# An antibody Fv against a Mop domain-containing protein

The starting design is an antibody Fv whose heavy and light chains lie across the strands and neighbouring loops of a Mop domain-containing protein from Flavobacteriaceae.

Target sequence: MNSLNGHITHIKVNGSLSLVTIGLGKNATIQSIVIETPKTAPYLQTGKPVKVFFKETEVIIGNNENHAITLQNRILGTIKEIEKGTLLSKVSIDSDAGKLISVISTDSCEYLNLKKGDMVFAMVKLNEIMLSE

Starting design: VH: EVQLVESGGGLVKPGGSLKLSCAASGFIFFMYDMSWVRQTPEKRLELVAHINANGGSTYYPDTVKGRFTISRDNAKNTLYLQMSSLKSEDTAMYYCTRNLPFTLFFDYWGQGTTLTVSS VL: DIVMTQSHKFMSTSVGDRVSITCKASQDIDENVAWYQQRPGQSPKLLIYSAFLRFTGVPDRFTGSGSGTDFTFTISSVQAEDLAVYYCQQDYSDLATFGGGTKLEIK

Computed backbone of the complex, before any changes:
Amino acid sequence: MNSLNGHITHIKVNGSLSLVTIGLGKNATIQSIVIETPKTAPYLQTGKPVKVFFKETEVIIGNNENHAITLQNRILGTIKEIEKGTLLSKVSIDSDAGKLISVISTDSCEYLNLKKGDMVFAMVKLNEIMLSE
Amino acid sequence: EVQLVESGGGLVKPGGSLKLSCAASGFIFFMYDMSWVRQTPEKRLELVAHINANGGSTYYPDTVKGRFTISRDNAKNTLYLQMSSLKSEDTAMYYCTRNLPFTLFFDYWGQGTTLTVSS
Amino acid sequence: DIVMTQSHKFMSTSVGDRVSITCKASQDIDENVAWYQQRPGQSPKLLIYSAFLRFTGVPDRFTGSGSGTDFTFTISSVQAEDLAVYYCQQDYSDLATFGGGTKLEIK
């Protein structure tokens, strides 16, 4: 489980849904969608400290290029370590948001030729982001 | 350091056309939404156009919709504004701006380029 | 369209004073407001976003507050370089709109 510390920086409300933007250190930003609003959930307030959680298996790795995909949560980082297993590989990434872990298929890791020191995007769907006070 | 440098402003007659360019550097251009904001001679600030990071979605206020087209070339780190059917009301300083991520706030602004629409 | 109203076009102050500039939205916009500074001959600069968060490198004397329709931007101790036009701006709707600006002057 990836766990990052941040604070709420922006909230866009539509009906019973809120798009919540979280600052994660210097220049890293992530967005989550919640079925709550500032009026129904008082913790949804800009400036509030929050913890951000997402599964290691939900982190998609892209190379350092522009990708035409619907994933807007993209954290730039550097691969520090790759632990290759028979079926799954664990990729450790250092970023301005902190340390990130991605668990992907070993075939995908080899297909992209991922190596220690590579600059990559760690990407995650906004609905896979969980927030906690 | 983030830099945005506009060019292409000038004097144009009503009904004319002009294309503005903005060269971006110091950040990963394709990760950011971009906008054009203008400042009238009366010092009012107005959003003119917005484009998302990949170029697939654009927005225009009614005052310019159908006359202005925002575009970007992510390989060249360049933002554009194609303006046509220009009116005297379009006379302004035009700023290239970067959007603060996931917002319509404008965190970095260029120096601006002046468009004058006059007979 | 959401109209942002800055009721004071001009405000006079002296170096070292505390000054507050107000902005009113035509509807409830939660905390979705930013404040910009434009010094003479310069481009606008973002100071405050989401009502009270300071942008990178912005000095602590600049603060923002408010929620809903009424917003305030405060300079706790005015310095010579703070003499500028200040604009509020909402991003609650897809059409971002700005206030008319408030020029801060020395009396």

Residues are numbered sequentially along each chain, not by an antibody convention. All structures and outcomes here are computed rather than measured, so real binding may differ.

The light chain follows the target strand from Thr9 to Lys12 and reaches the loop residues Lys39 and Thr46. Heavy CDR-H3 lies against target His10, Thr21 and Thr29, while CDR-H1 meets target Asn66, Arg74 and Phe121.

## Trial 1: Light 49 and 94

Light Tyr49 to Arg with light Asp94 to Glu is predicted to destabilize the complex severely. Framework Tyr49 only grazes target Thr9, while Asp94 in CDR-L3 forms a salt bridge with target Lys12. Glutamate keeps the charge but may overreach, and arginine adds a charge beside a neutral residue. The variant has no reliable placement, so neither idea can be checked.

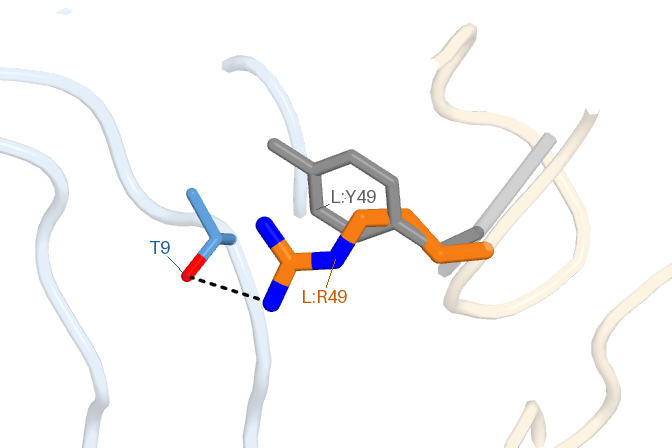
Light Tyr49 to Arg beside target Thr9, with the old side chain gray, the new one orange and target residues blue. Each close-up shows one of several predicted models, with close polar atoms joined by dashes; only those that persist from model to model count as bonds in the text.

## Trial 2: Heavy 31 and 102, light 49 and 92

Heavy Met31 to Phe, heavy Phe102 to Ser, light Tyr49 to Lys and light Tyr92 to Met together bring a large predicted destabilization. In the working design, Met31 rests on target Arg74 and Phe121, and Phe102 covers the strand surface around target Thr21, Thr29 and Gln31. Tyr49 and Tyr92 contribute little contact. No dependable pose emerges, and the cause could lie in either chain.

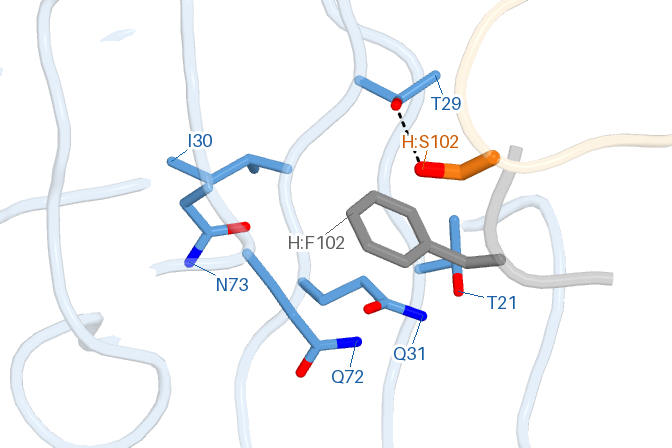
Heavy Phe102 to Ser, with target Thr21, Thr29, Ile30, Gln31 and Gln72.

## Trial 3: Heavy 30 and 101

Changing heavy Phe30 to Asp and heavy Pro101 to Thr is expected to destabilize the complex greatly. Phe30 in CDR-H1 lies against target Glu65, Asn66 and Phe121, and Pro101 in CDR-H3 against target Thr29. The model cannot place the variant with confidence. A carboxylate between an acid and an aromatic ring is a plausible culprit, although threonine may also alter CDR-H3.

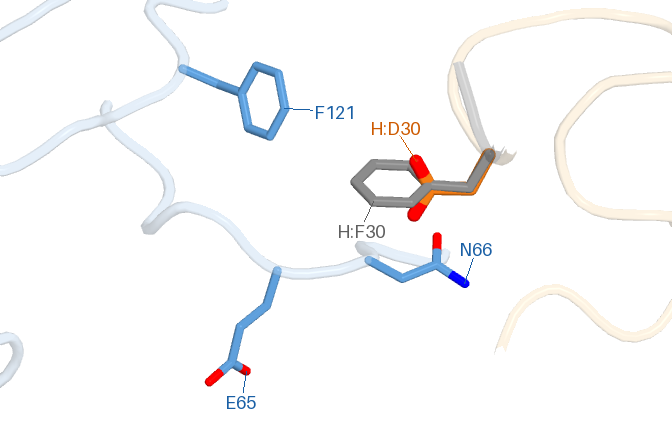
Heavy Phe30 to Asp near target Glu65, Asn66 and Phe121.

## Trial 4: Heavy 30, 54 and 101, light 31

Heavy Phe30 to Ile, heavy Asn54 to Ile, heavy Pro101 to Gln and light Glu31 to Trp are predicted to stabilize the complex, and this becomes the working design.

Light Glu31 in CDR-L1 gives up hydrogen bonds to target Thr46, and tryptophan spreads over target Ile11, Pro38, Gln45 and Thr46. That partly nonpolar patch plausibly suits a broad ring better than a charge. Heavy Gln101 hydrogen-bonds to target Thr29, Ile30 retains contact with target Asn66, and Ile54 in CDR-H2 brushes the same target loop. Heavy Met31 loses contact with target Arg74. The gain belongs to the set as a whole.

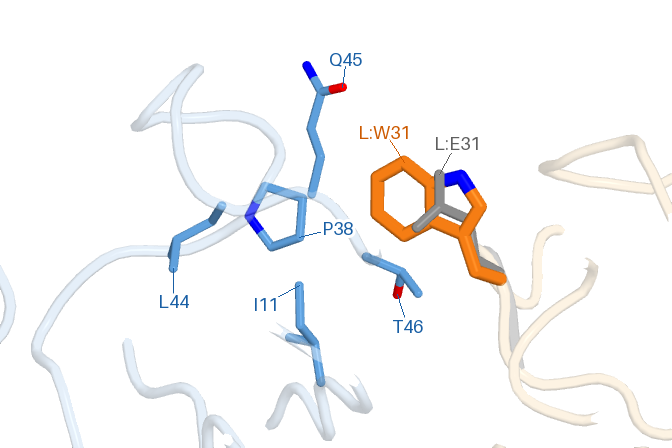
Light Glu31 to Trp among target Ile11, Pro38, Leu44, Gln45 and Thr46.

## Trial 5: Light 50 and 94

A large destabilization is predicted for light Ser50 to Tyr with light Asp94 to Glu. Ser50 in CDR-L2 hydrogen-bonds to the backbone of target Thr9 and sits against target Thr46. Tyrosine probably cannot fit where so small a residue approaches the strand. The salt bridge to target Lys12 is also at stake, and the variant yields no trustworthy pose to separate these effects.

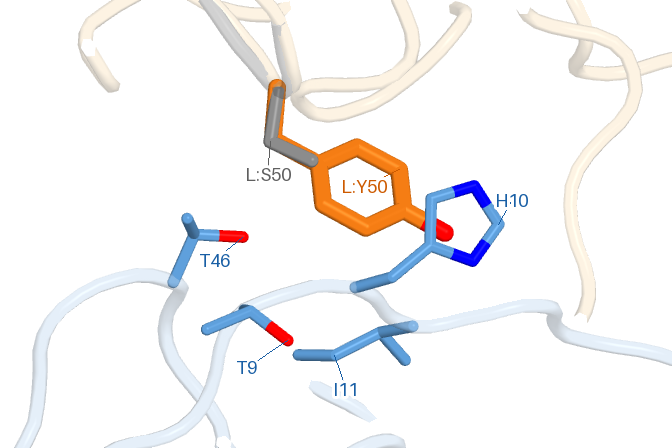
Light Ser50 to Tyr, laid onto the earlier design's pose, with target Thr9, His10, Ile11 and Thr46.

## Trial 6: Heavy 103 and light 50

Heavy Thr103 to Asn and light Ser50 to Pro are predicted to destabilize the complex sharply. Thr103 in CDR-H3 leans on target His10, and asparagine lacks its branched shape. Proline removes the hydroxyl of Ser50 and constrains the loop backbone. Either could disturb recognition of the strand, but the variant's position is too uncertain to tell.

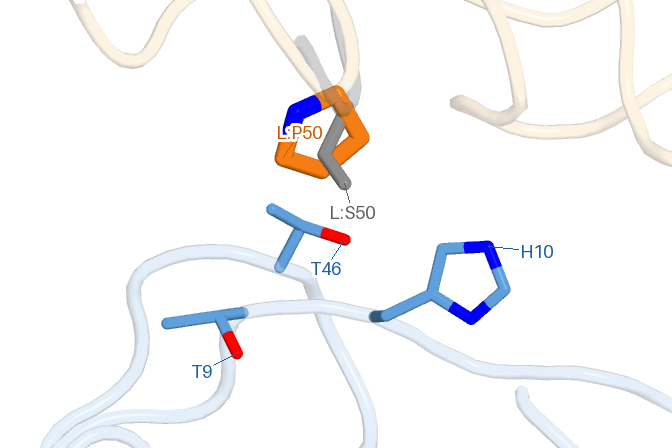
Light Ser50 to Pro, superimposed on the earlier design's pose, near target Thr9, His10 and Thr46.

## Trial 7: Light 52 and 92

With light Phe52 to Leu and light Tyr92 to Asn, the complex is predicted to be more stable, and both substitutions join the working design. Leu52 in CDR-L2 keeps the contact with target Thr46 but drops the one with Gly47. Position 92 in CDR-L3 just skims target Lys12 before and after, and light Asp28 loses its salt bridge to target Lys39. These contacts do not explain the gain.

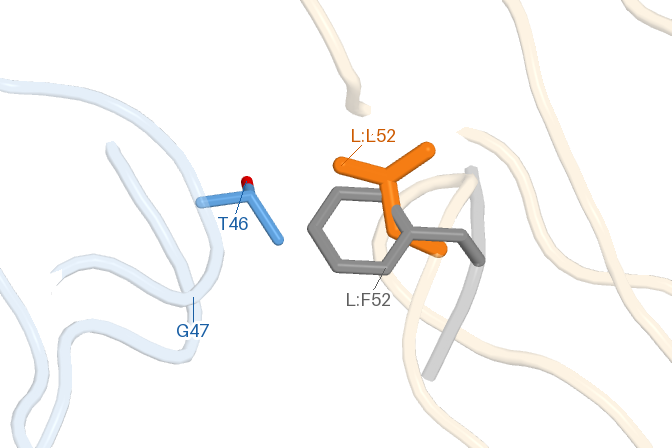
Light Phe52 to Leu beside target Thr46 and Gly47.

## Trial 8: Light 32 and 53

Light Asn32 to Glu, paired with light Leu53 to Phe, is expected to destabilize the complex heavily. Asn32 in CDR-L1 hydrogen-bonds to the backbone of target Ile11, and Leu53 in CDR-L2 fits against target Thr9 and Thr46. Glutamate is longer and cannot donate a hydrogen bond as the amide can, while phenylalanine needs more room. Without a credible pose, both explanations remain inferences.

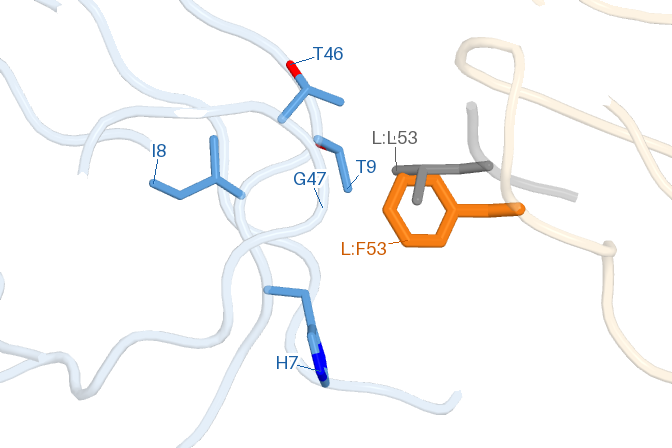
Light Leu53 to Phe with target Ile8, Thr9, Thr46 and Gly47.

## Trial 9: Heavy 30, light 32, 52 and 53

The combination of heavy Ile30 to Phe, light Asn32 to Ser, light Leu52 to Phe and light Leu53 to Arg is predicted to be strongly destabilizing. The model again finds no clear placement. Both phenylalanines were accommodated in the starting design, so suspicion falls more on the other substitutions. Serine may not reach the backbone of target Ile11, and arginine puts a charge where leucine met the target's threonines.

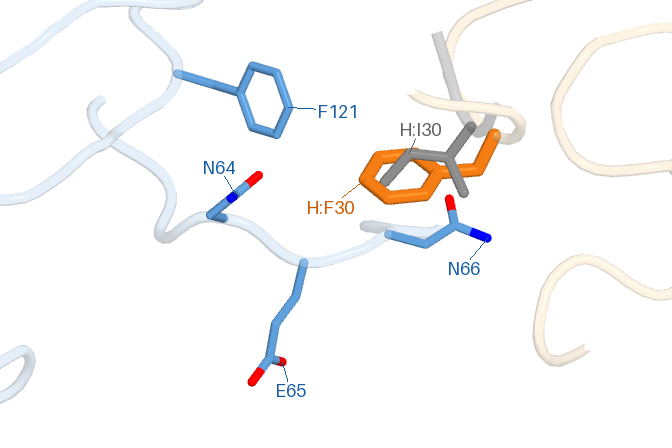
Heavy Ile30 to Phe near target Asn64, Glu65, Asn66 and Phe121.

## Trial 10: Heavy 102 and light 30

Heavy Phe102 to Gly and light Asp30 to Tyr are predicted to stabilize the complex, and the working design takes both. Position 102 gives up its packing around target Thr21, Thr29 and Gln31 and makes a backbone hydrogen bond to target His10, perhaps helped by glycine's flexibility. Light Asp30 in CDR-L1 hardly reaches target Val13, whereas tyrosine lies against both Val13 and Pro38, nonpolar partners suited to a ring.

Elsewhere, light Asp28 regains its salt bridge, and heavy Ile30 trades contact with target Asn66 for a backbone hydrogen bond to target Arg74. Heavy Gln101 now packs against target Thr29 instead of hydrogen-bonding. Neither substitution can be credited alone.

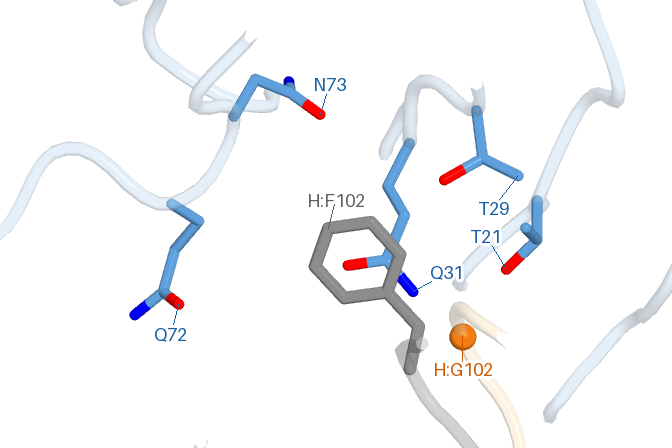
Heavy Phe102 to Gly, with target Thr21, Thr29, Gln31 and Gln72.

## Trial 11: Heavy 30, light 49, 50 and 52

Heavy Ile30 to Leu, light Tyr49 to Met, light Ser50 to Phe and light Leu52 to Ile bring a steep predicted drop in stability. The light-chain positions all face target Thr9 or Thr46, and Ser50 now hydrogen-bonds to the backbone of each. As with tyrosine and proline at position 50, no convincing pose remains, which suggests a need for serine's small size and hydroxyl.

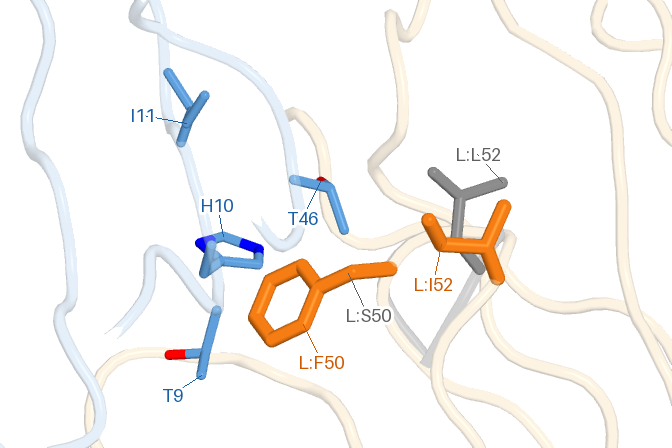
Light Ser50 to Phe and Leu52 to Ile, laid onto the earlier design's pose, with target Thr9, His10, Ile11 and Thr46.

## Trial 12: Heavy 30, 54 and 102, light 53

Heavy Ile30 to Leu, heavy Ile54 to Leu, heavy Gly102 to Tyr and light Leu53 to Tyr are predicted to destabilize the complex greatly. Yet both tyrosines find partners: heavy Tyr102 covers target Thr21, Thr29 and Gln31, and light Tyr53 hydrogen-bonds to the backbone of target Ile8 and Gly47. Heavy Leu54 remains peripheral.

The cost may lie in the lost backbone hydrogen bonds from heavy 102 to target His10, heavy 30 to target Arg74, and light Ser50 to target Thr46. The added bulk perhaps prevents a close approach.

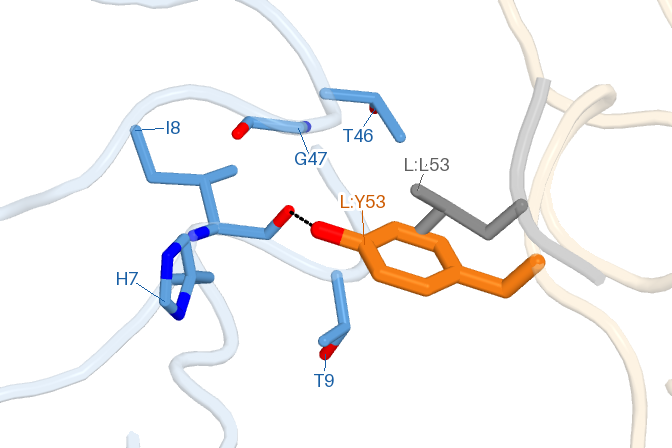
Light Leu53 to Tyr among target Ile8, Thr9, Thr46 and Gly47.

## Trial 13: Light 28 and 91

Light Asp28 to Leu with light Asp91 to Ser is expected to destabilize the complex. Leucine cannot replace the CDR-L1 salt bridge to target Lys39 and finds no lasting partner. Ser91 in CDR-L3 still hydrogen-bonds to target His10 but no longer packs against it, and light Ser50 loses its backbone bond to target Thr46. Both aspartates seem well matched to their partners, though neither is tested alone.

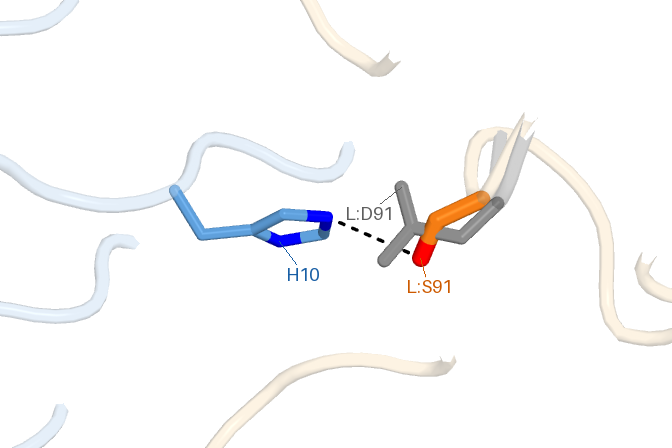
Light Asp91 to Ser beside target His10.

## Trial 14: Heavy 32, light 49, 53 and 94

Destabilization is predicted for heavy Tyr32 to Arg, light Tyr49 to Val, light Leu53 to Ile and light Asp94 to Glu. Heavy Arg32 loses a faint contact with target Asn27. Light Ile53 keeps leucine's partners, but the shorter Val49 scarcely reaches target Thr9. Glu94 fails to keep the salt bridge to target Lys12, suggesting that length matters as well as charge. Heavy Ile30 also loses its hold on target Arg74 and Phe121.

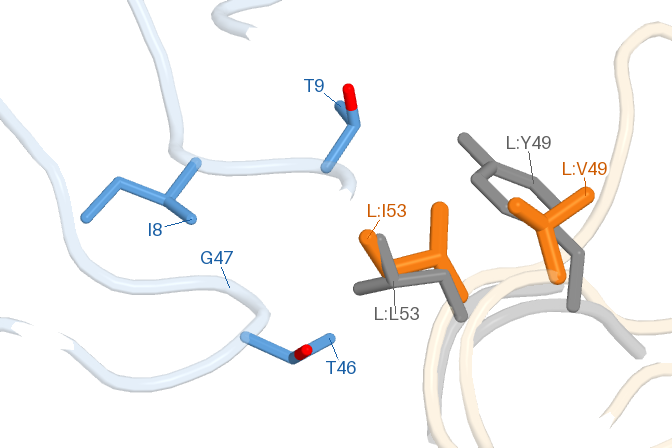
Light Leu53 to Ile and Tyr49 to Val, with target Ile8, Thr9, Thr46 and Gly47.

## What this target wants from a binder

The best design is that of trial 10, which also carries the substitutions of trials 4 and 7. Its interface is modelled with confidence, and the complex is predicted to be far more stable than at the start.

Final design: VH: EVQLVESGGGLVKPGGSLKLSCAASGFIFIMYDMSWVRQTPEKRLELVAHINAIGGSTYYPDTVKGRFTISRDNAKNTLYLQMSSLKSEDTAMYYCTRNLQGTLFFDYWGQGTTLTVSS VL: DIVMTQSHKFMSTSVGDRVSITCKASQDIYWNVAWYQQRPGQSPKLLIYSALLRFTGVPDRFTGSGSGTDFTFTISSVQAEDLAVYYCQQDNSDLATFGGGTKLEIK

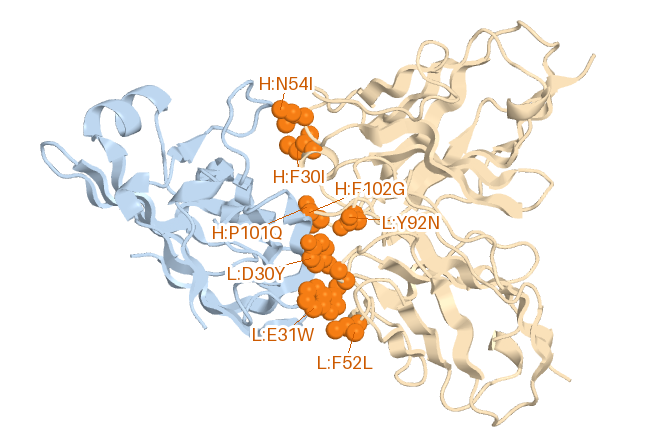
The final complex, with the target pale blue, the binder pale orange and side chains that differ from the start as orange spheres.

The predictions favor compact polar residues along the target strand: light Ser50 at the Thr9 backbone, light Asn32 at the Ile11 backbone and light Asp91 at His10. Heavy Gly102, Thr103 and Phe105 also gather around that histidine. Aspartates at light 28 and 94 pair with target Lys39 and Lys12.

Aromatic bulk appears welcome at light 30 and 31, over target Val13, Pro38 and Ile11. Moderate aliphatic side chains suit light 52 and 53 by target Thr46, and heavy 30 by target Phe121, while light Tyr49 rests on target Thr9.

The predictions argue against rings or proline at light 50, larger residues at light 53, replacing light Asn32 or Tyr49, lengthening light Asp94 and placing an acid at heavy 30. Since every trial combines substitutions, these preferences are inferred from patterns, and extra contact appears to be a poor trade when it costs backbone hydrogen bonds.